A tryptophan sits in a loop of the target, a DUF5615 family PIN-like protein from Rubrivirga, beside helices bearing alanines and charged side chains. The binder aimed at this site is a nanobody (VHH). All structures and binding outcomes described here come from computation rather than measurement.

The target sequence, which may be one domain of the protein, is: MRVLLDENVPRKLKREFSSEHEVVTVQEHGWSGVLNGELLRAADAEFEAFVTLDRGIEYQQDRSRLTLRVVIIRAFSDKLEDLVPLAPSVQVALARLAPGGLAHVSG

The starting nanobody is: QVQLQESGGGLVQPGGSLRLSCAASGTSDIILYMGWYRQAPGKERELVASILLSGATRYAESVEGRFTISRDNVKNTLYLQMNSLKPEDTAMYYCRDFLENSWGQGTQVTVSS

Computed backbone of the complex, before any changes:
């Protein structure tokens, strides 16, 4: 699955994804600083999933026309050591989500 | 329905420059995400450069530093400035609207001595 990691997700979290996924960060894709509304619409054209720490996306963005899956990580902090333990749950969520679906993943 | 028309292609010597244009019509909406692709004979179509409405850009490694993508929202036109052209840049160049998955007909760029 082609997966986009939001700017607030540490790049090193990519190492926790299985090789079946092509994982790219917002920064690596050249989209640093792009606001969520534009970001989700642009991502929908190129990616199958979007992984973020931003809980506001669920209520602040209209995703009704998008096929992009969204996973919101609800970790204790934004640091890698708090995100690594959640990576298996993120991948389970990606496998279970239908196009356009949203899931929360928490520890 | 978005319609895209490319222009500005031609024959140019190595080291030369060209500016491609892509005029968009058939919509009153500002196009959020546009780009240039190219296809050389016997090869797959590849992304050359893309630009978001916010101004965020991406470039293929082979053209970075030599090509510049830009847009004019008043004219509803996408541009590709191509400098320091090489024979390997020879291809048909296509304009794309990513969200509509719409393509232009292409404009030929040939770099030859």
């Amino acid at each position: 699955m082609r997966v986009l990691l939001d700017e607030n997700v540490p790049r090193k979290l990519k190492r926790e994804f299985s090789s079946e996924h092509e994982v790219v960060t917002v920064q690596e894709h050249g989209w640093s600083g792009v606001l969520n509304g534009e970001l989700l619409r642009a991502a929908d054209a190129e990616f199958e999933a979007f992984v973020t720490l931003d809980r506001g996306i669920e209520y602040q963005q209209d995703r009704s026309r998008l096929t992009l899956r969204v996973v919101i990580i609800r970790a204790f902090s934004d640091k890698l050591e708090d995100l690594v333990p959640l990576a298996p749950s993120v991948q389970v969520a990606l496998a279970r989500l239908a196009p356009g679906g949203l899931a929360h993943v928490s520890g | 329905q978005v319609q895209l028309q490319e222009s500005g292609g031609g024959l140019v010597q190595p080291g030369g420059s060209l500016r491609l244009s892509c005029a968009a019509s058939g919509t009153s909406d500002i196009i959020l995400y546009m780009g240039w692709y190219r296809q050389a004979p016997g090869k797959e179509r590849e992304l050359v450069a893309s630009i978001l409405l916010s101004g965020a850009t991406r470039y293929a490694e082979s053209v970075e530093g030599r090509f510049t993508i830009s847009r004019d929202n008043v004219k509803n036109t996408l541009y590709l400035q191509m400098n320091s052209l090489k024979p390997e840049d020879t291809a048909m160049y296509y304009c794309r609207d990513f969200l509509e998955n719409s393509w232009g007909q292409g404009t030929q760029v040939t770099v030859s001595s």

Residues are numbered sequentially along each chain, not by an antibody scheme. Every substitution is in the binder, and each variant is compared with the parent sequence, the best design up to that point.

## Tyrosine at 52

What does Leu52Tyr do in CDR2? The result is a large predicted loss. The binder's Leu52 rests against the target's Trp31, Val34, Glu38 and Ala42, whereas the tyrosine variant cannot be placed reliably. A long, rigid ring is probably too much for this mostly nonpolar patch.

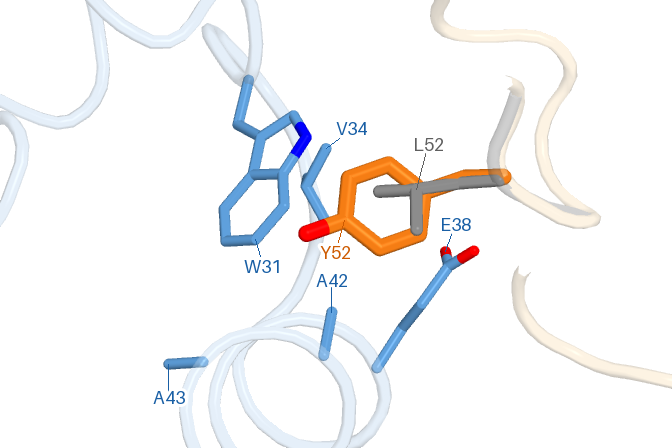
Leu52Tyr is overlaid on the earlier pose, with the old side chain gray, the new one orange, and target residues including Trp31, Val34, Glu38 and Ala42 blue. Here and below, any dashes link polar atoms that lie close in one sampled model; the text follows the consensus of the predictions, so the two can differ.

## Isoleucine at 52

How does Leu52Ile, a swap between isomers, fare? Computed binding goes down sharply. Isoleucine keeps the target's Trp31, Glu38 and Ala42 but misses Val34, and the binder's Leu53 loses its backbone hydrogen bond to Glu38. Branching closer to the backbone may both alter the fit and nudge the loop.

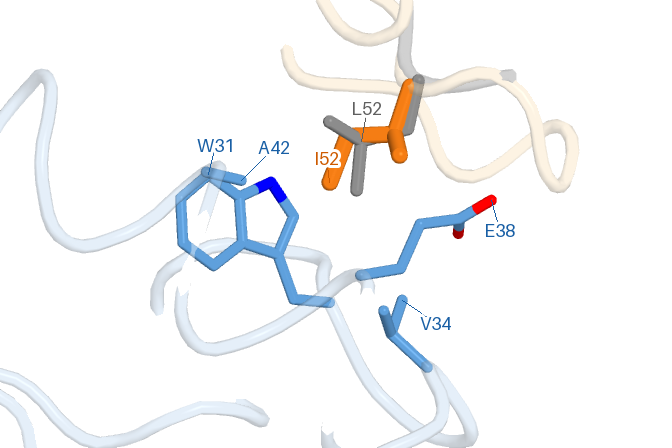
Leu52Ile is shown with target Trp31, Val34, Glu38 and Ala42.

## Glutamate at 99

What follows from Leu99Glu in CDR3? It is computed to be favorable. The leucine only grazes the target's Arg41 and Ala45, while glutamate lies against Arg41 and forms a salt bridge, a pairing of opposite charges that likely explains the gain. The binder's Leu32 also picks up target Ala42. This variant becomes the parent sequence.

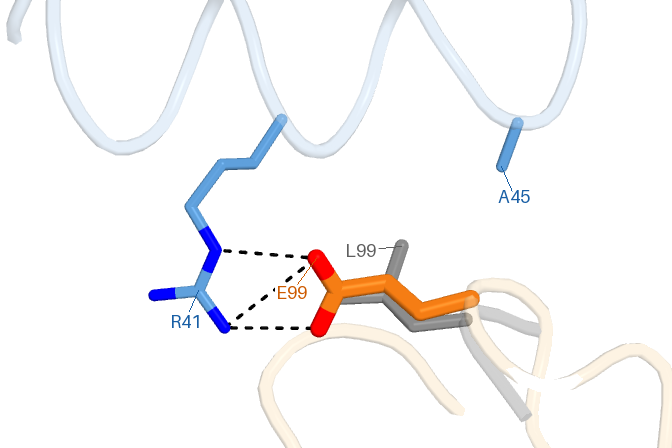
Leu99Glu is shown with target Arg41 and Ala45.

## Isoleucine at 52 alongside Glu99

How does Leu52Ile behave in this new background? It brings a predicted loss. Contact with the target's Val34 disappears again, as does the backbone hydrogen bond from binder Leu53 to target Glu38, and binder Leu32 lets go of Ala42. The repeat suggests that shape matters here as well as hydrophobicity.

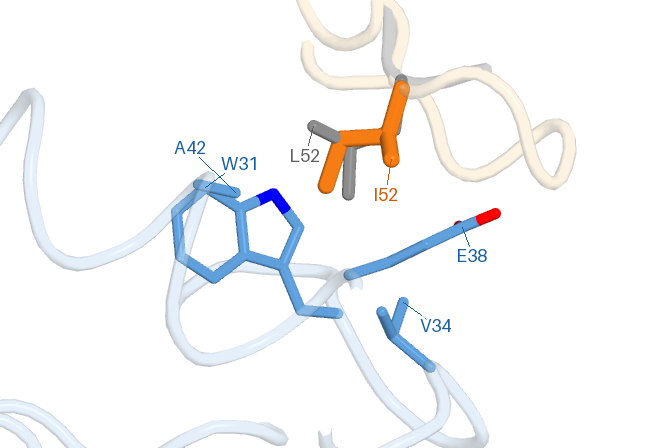
Leu52Ile appears beside target Trp31, Val34, Glu38 and Ala42.

## Tyrosine at 58

What about Arg58Tyr in CDR2? It is computed to be strongly unfavorable. The binder's Arg58 lies along the target's His29, hydrogen bonding to both its side chain and its backbone. With tyrosine, no dependable pose emerges, perhaps because a stiff ring with one hydroxyl cannot mimic arginine's flexible reach and multiple donors.

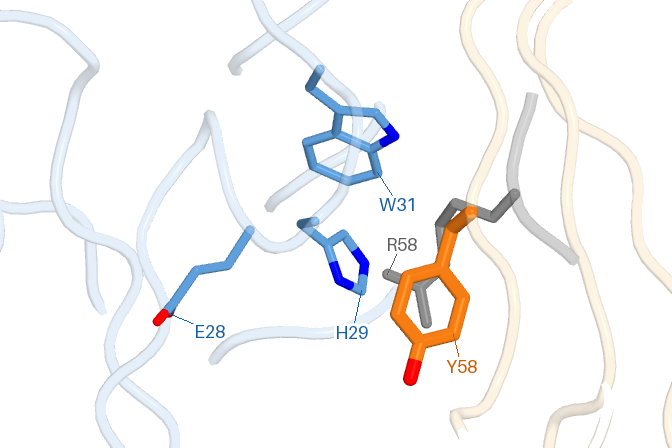
Arg58Tyr is shown with target Glu28, His29 and Trp31.

## Threonine at 33, arginine at 54

What happens when Tyr33Thr in CDR1 joins Ser54Arg in CDR2? Computed binding drops steeply. In the parent sequence, Tyr33 covers the target's Trp31, Ala42, Ala45 and Glu46 and hydrogen bonds to Glu46, while Ser54 bonds to target Glu38 through backbone and side chain. The variant's pose is uncertain, and either substitution could be responsible.

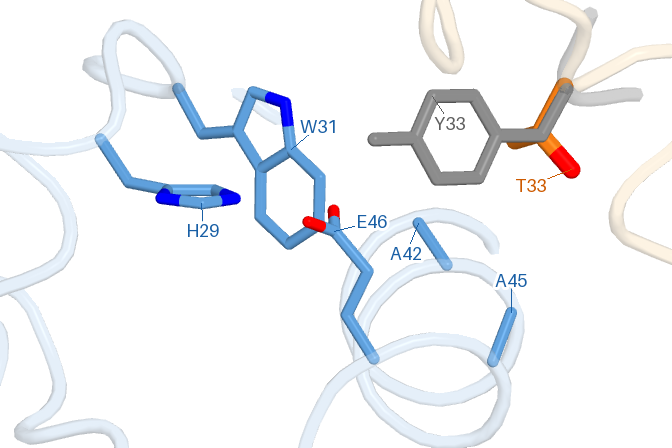
Tyr33Thr is overlaid on the earlier pose near target Trp31, Ala42, Ala45 and Glu46.

## Phenylalanine at 33, leucine at 58

How do Tyr33Phe and Arg58Leu fare together? The pair is computed to be unfavorable. Phenylalanine keeps the ring's packing but lacks the hydroxyl that bonds to target Glu46. Leucine still touches target His29, without the hydrogen bonds, and binder Glu99 no longer nestles against target Arg41. The missing polar bonds are a plausible cause, though the cost cannot be divided between the substitutions.

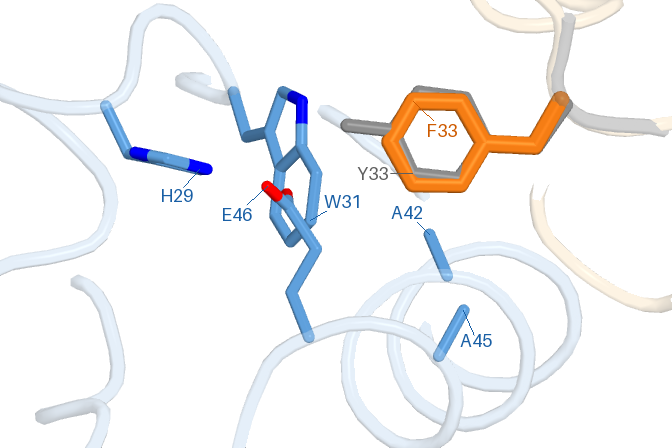
Tyr33Phe is shown with target Trp31, Ala42, Ala45 and Glu46.

## Glutamine at 98

Does Phe98Gln in CDR3 make a difference? Computed binding goes down. Phenylalanine merely brushes the target's Ala45 and Glu46, and glutamine brushes only Ala45. The neighboring binder residue, Glu99, loses its packing against target Arg41, so the effect may be indirect, through the shape of the loop.

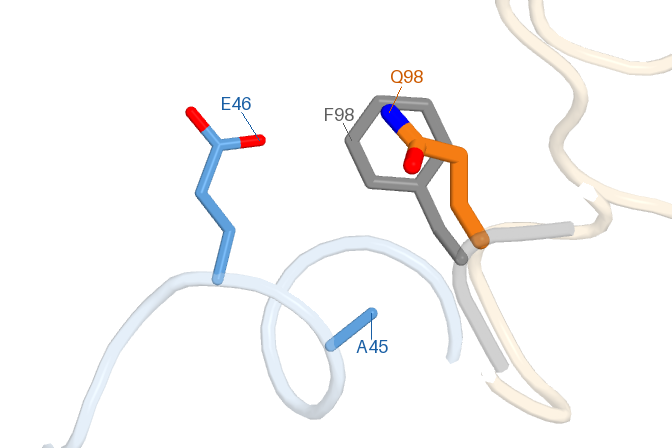
Phe98Gln is shown with target Ala45 and Glu46.

## Valine at 32, histidine at 53

What comes of combining Leu32Val in CDR1 with Leu53His in CDR2? They yield a predicted gain. Valine retains the target's Glu38 and Arg41 but not Ala42, and histidine only skims Glu38, without the former backbone hydrogen bond. Binder Tyr33 and Leu52 also stop packing against Glu46 and Glu38, respectively.

In exchange, the binder's Asp29 forms a salt bridge with target Arg41, and the backbone of binder Ile30 hydrogen bonds to the same arginine. This fuller engagement of Arg41 probably outweighs the losses, although neither substitution can be credited alone. Both pass into the parent sequence.

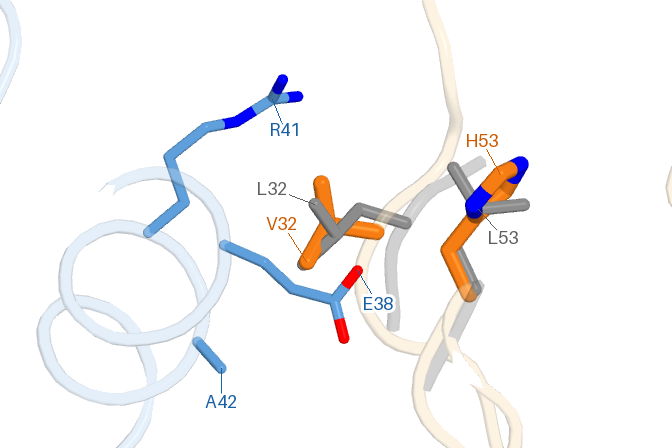
Leu32Val and Leu53His are shown with target Glu38, Arg41 and Ala42.

## Valine at 98

Where does Phe98Val lead? Computed binding is essentially unchanged, and Phe98 stays. Either side chain makes only glancing contact with the target's Ala45. Taken with the glutamine result in an earlier parent sequence, this hints that nonpolar character matters more here than a ring.

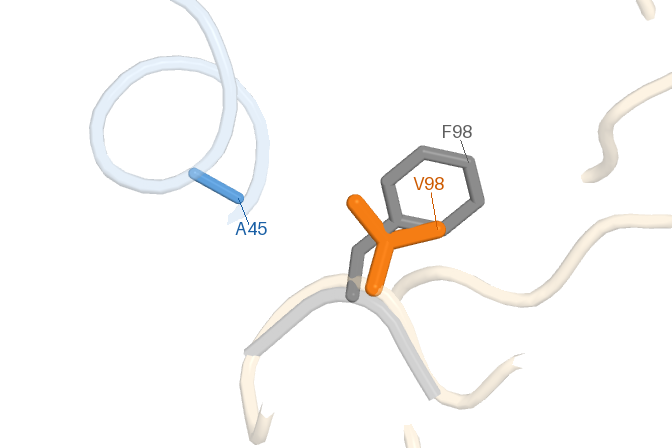
Phe98Val is shown with target Ala45.

## Arginine at 33

What is the effect of Tyr33Arg? A large predicted loss follows. The binder's tyrosine now sits on target Trp31 and Ala42 and bonds to Glu46. Arginine could in principle pair with that glutamate, but the variant has no trustworthy pose. Charge apparently cannot replace the ring's fit against a nonpolar surface.

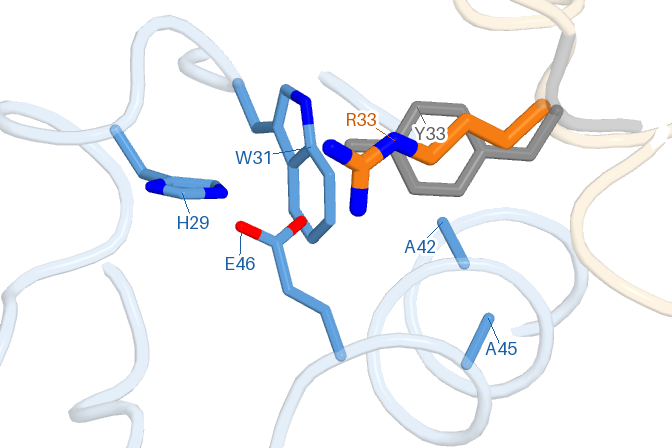
Tyr33Arg is overlaid on the earlier pose near target Trp31, Ala42 and Glu46.

## Glutamate at 32

How is Val32Glu received? It is computed to be highly unfavorable. The binder's valine lies against target Glu38 and Arg41, and with glutamate the complex cannot be modelled with confidence. Any attraction to Arg41 may be outweighed by repulsion from Glu38 and from the binder's own Asp29 and Glu99.

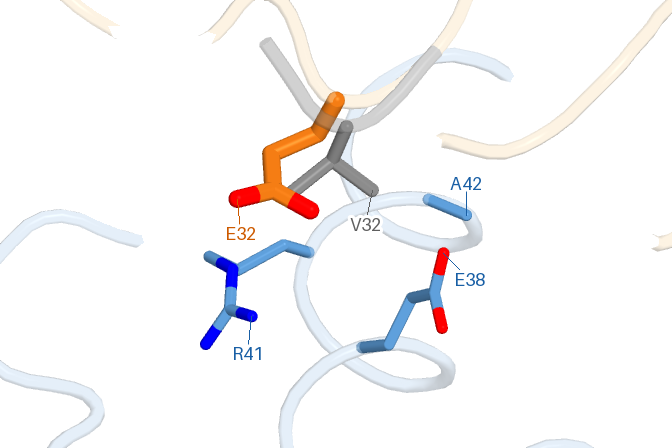
Val32Glu is shown with target Glu38, Arg41 and Ala42.

## Lysine at 53

What does His53Lys bring? Computed binding falls. Like histidine, lysine hardly reaches the target's Glu38, and no salt bridge forms. Binder Tyr33 gains packing on target Ala45 and Glu46, and binder Phe98 on Ala45, but Asp29 and Ile30 lose their bonds to target Arg41. Those bonds seem to be worth more than the added packing.

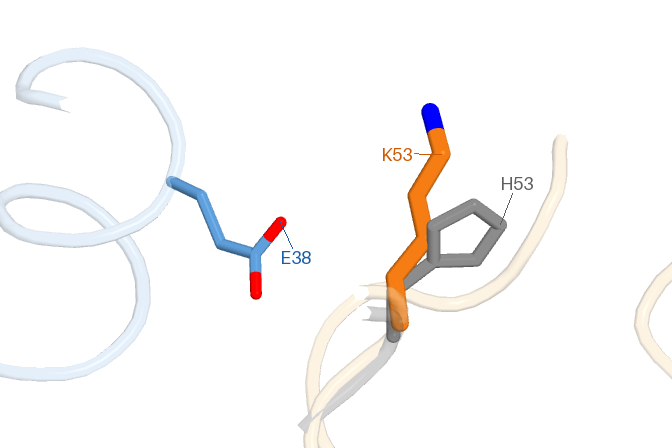
His53Lys is shown with target Glu38.

## Threonine at 33

What does Tyr33Thr do by itself? It gives a large predicted loss, with no clear placement on the target. Threonine has a hydroxyl but is probably too short to cover target Trp31 and Ala42 and reach Glu46. This substitution might therefore account for the earlier result with Ser54Arg, whose own effect remains unknown.

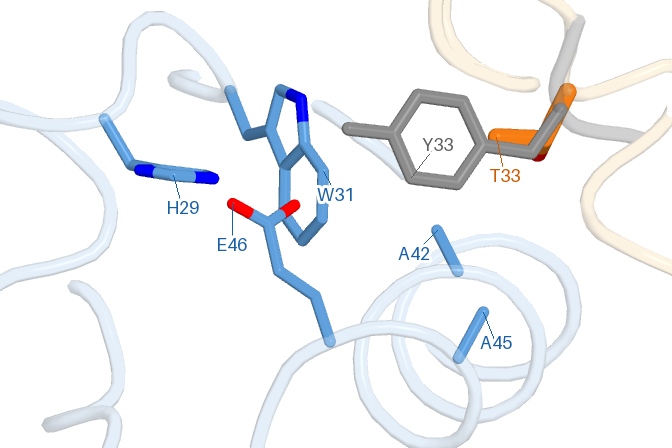
Tyr33Thr is overlaid on the earlier pose beside target Trp31, Ala42 and Glu46.

## Glutamine at 33, asparagine at 52

How do Tyr33Gln and Leu52Asn act in combination? Computed binding goes far down, and the pose becomes unreliable. Both original side chains lie against the target's Trp31 and Ala42, with Leu52 also on Val34. Polar amides presumably suit this surface poorly, but their separate effects are unresolved.

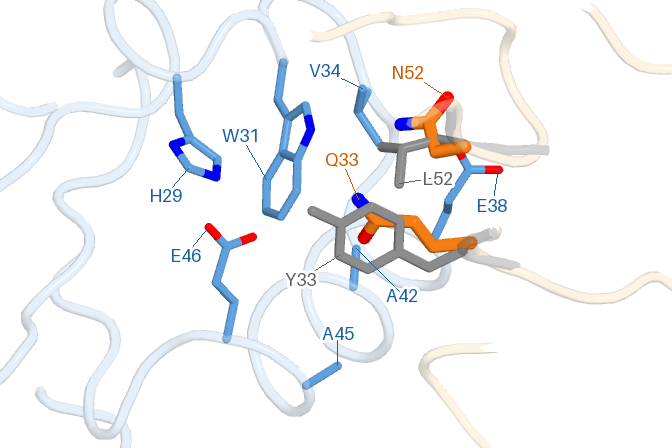
Tyr33Gln and Leu52Asn are overlaid on the earlier pose near target Trp31, Val34, Ala42 and Glu46.

## Glycine at 33

And Tyr33Gly? It is computed to be very unfavorable, leaving no convincing pose. Glycine has no side chain to cover target Trp31 and Ala42 or bond to Glu46, and it may also loosen CDR1.

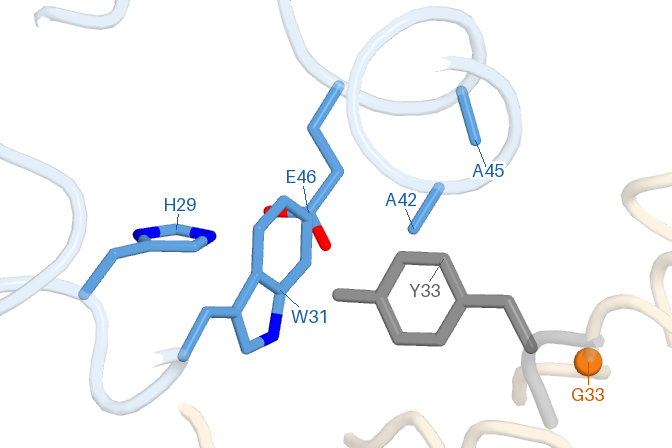
Tyr33Gly is shown with target Trp31, Ala42 and Glu46.

## Leucine at 34

What does Met34Leu in CDR1 change? Computed binding goes up, and the substitution is kept. Neither residue is in consistent contact with the target, so the contacts do not explain the gain. Leucine might pack differently within the nanobody and steady the neighboring Tyr33.

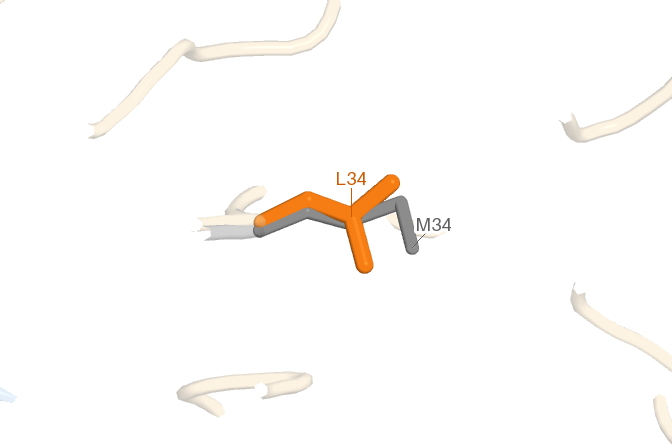
Met34Leu is shown with no target residue close enough to be drawn.

## What the predictions favor

The best design overall carries Leu32Val, Met34Leu, Leu53His and Leu99Glu. It shows a large predicted gain over the start, and its interface is modelled with confidence.

Its sequence is: QVQLQESGGGLVQPGGSLRLSCAASGTSDIIVYLGWYRQAPGKERELVASILHSGATRYAESVEGRFTISRDNVKNTLYLQMNSLKPEDTAMYYCRDFEENSWGQGTQVTVSS

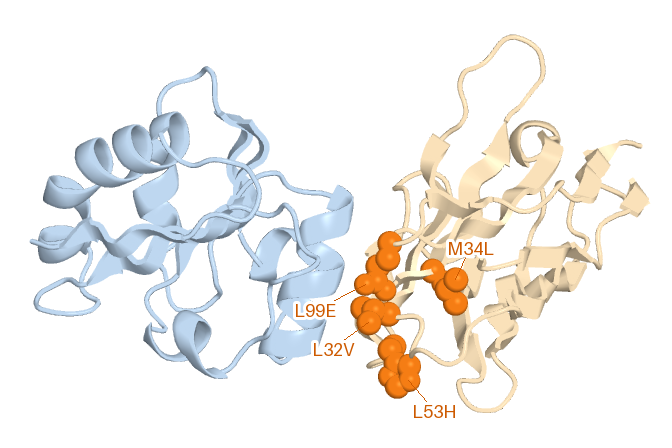
The whole final complex shows the target in pale blue and the binder in pale orange, with side chains that differ from the start as orange spheres.

The predictions favor covering the target's Trp31 and Ala42 with a tyrosine at binder position 33, which also bonds to Glu46, and a leucine at 52, which also reaches Val34. Around the target's Arg41, they favor acidic side chains at binder positions 29 and 99, the backbone of Ile30, and a small nonpolar residue at 32. Binder Ser54 and Arg58 supply hydrogen bonds to target Glu38 and His29, respectively. Away from the main contacts, histidine is preferred to lysine at binder position 53, leucine to methionine at 34, and a nonpolar residue at 98.

The predictions argue against replacing the binder's Tyr33 with small or charged residues, putting isoleucine or tyrosine at 52, or putting tyrosine at 58. They also discourage adding a charge merely because an opposite one lies nearby: glutamate is favored at 99, where it forms a modelled salt bridge, but strongly disfavored at 32, where the target's Glu38 is also a neighbor.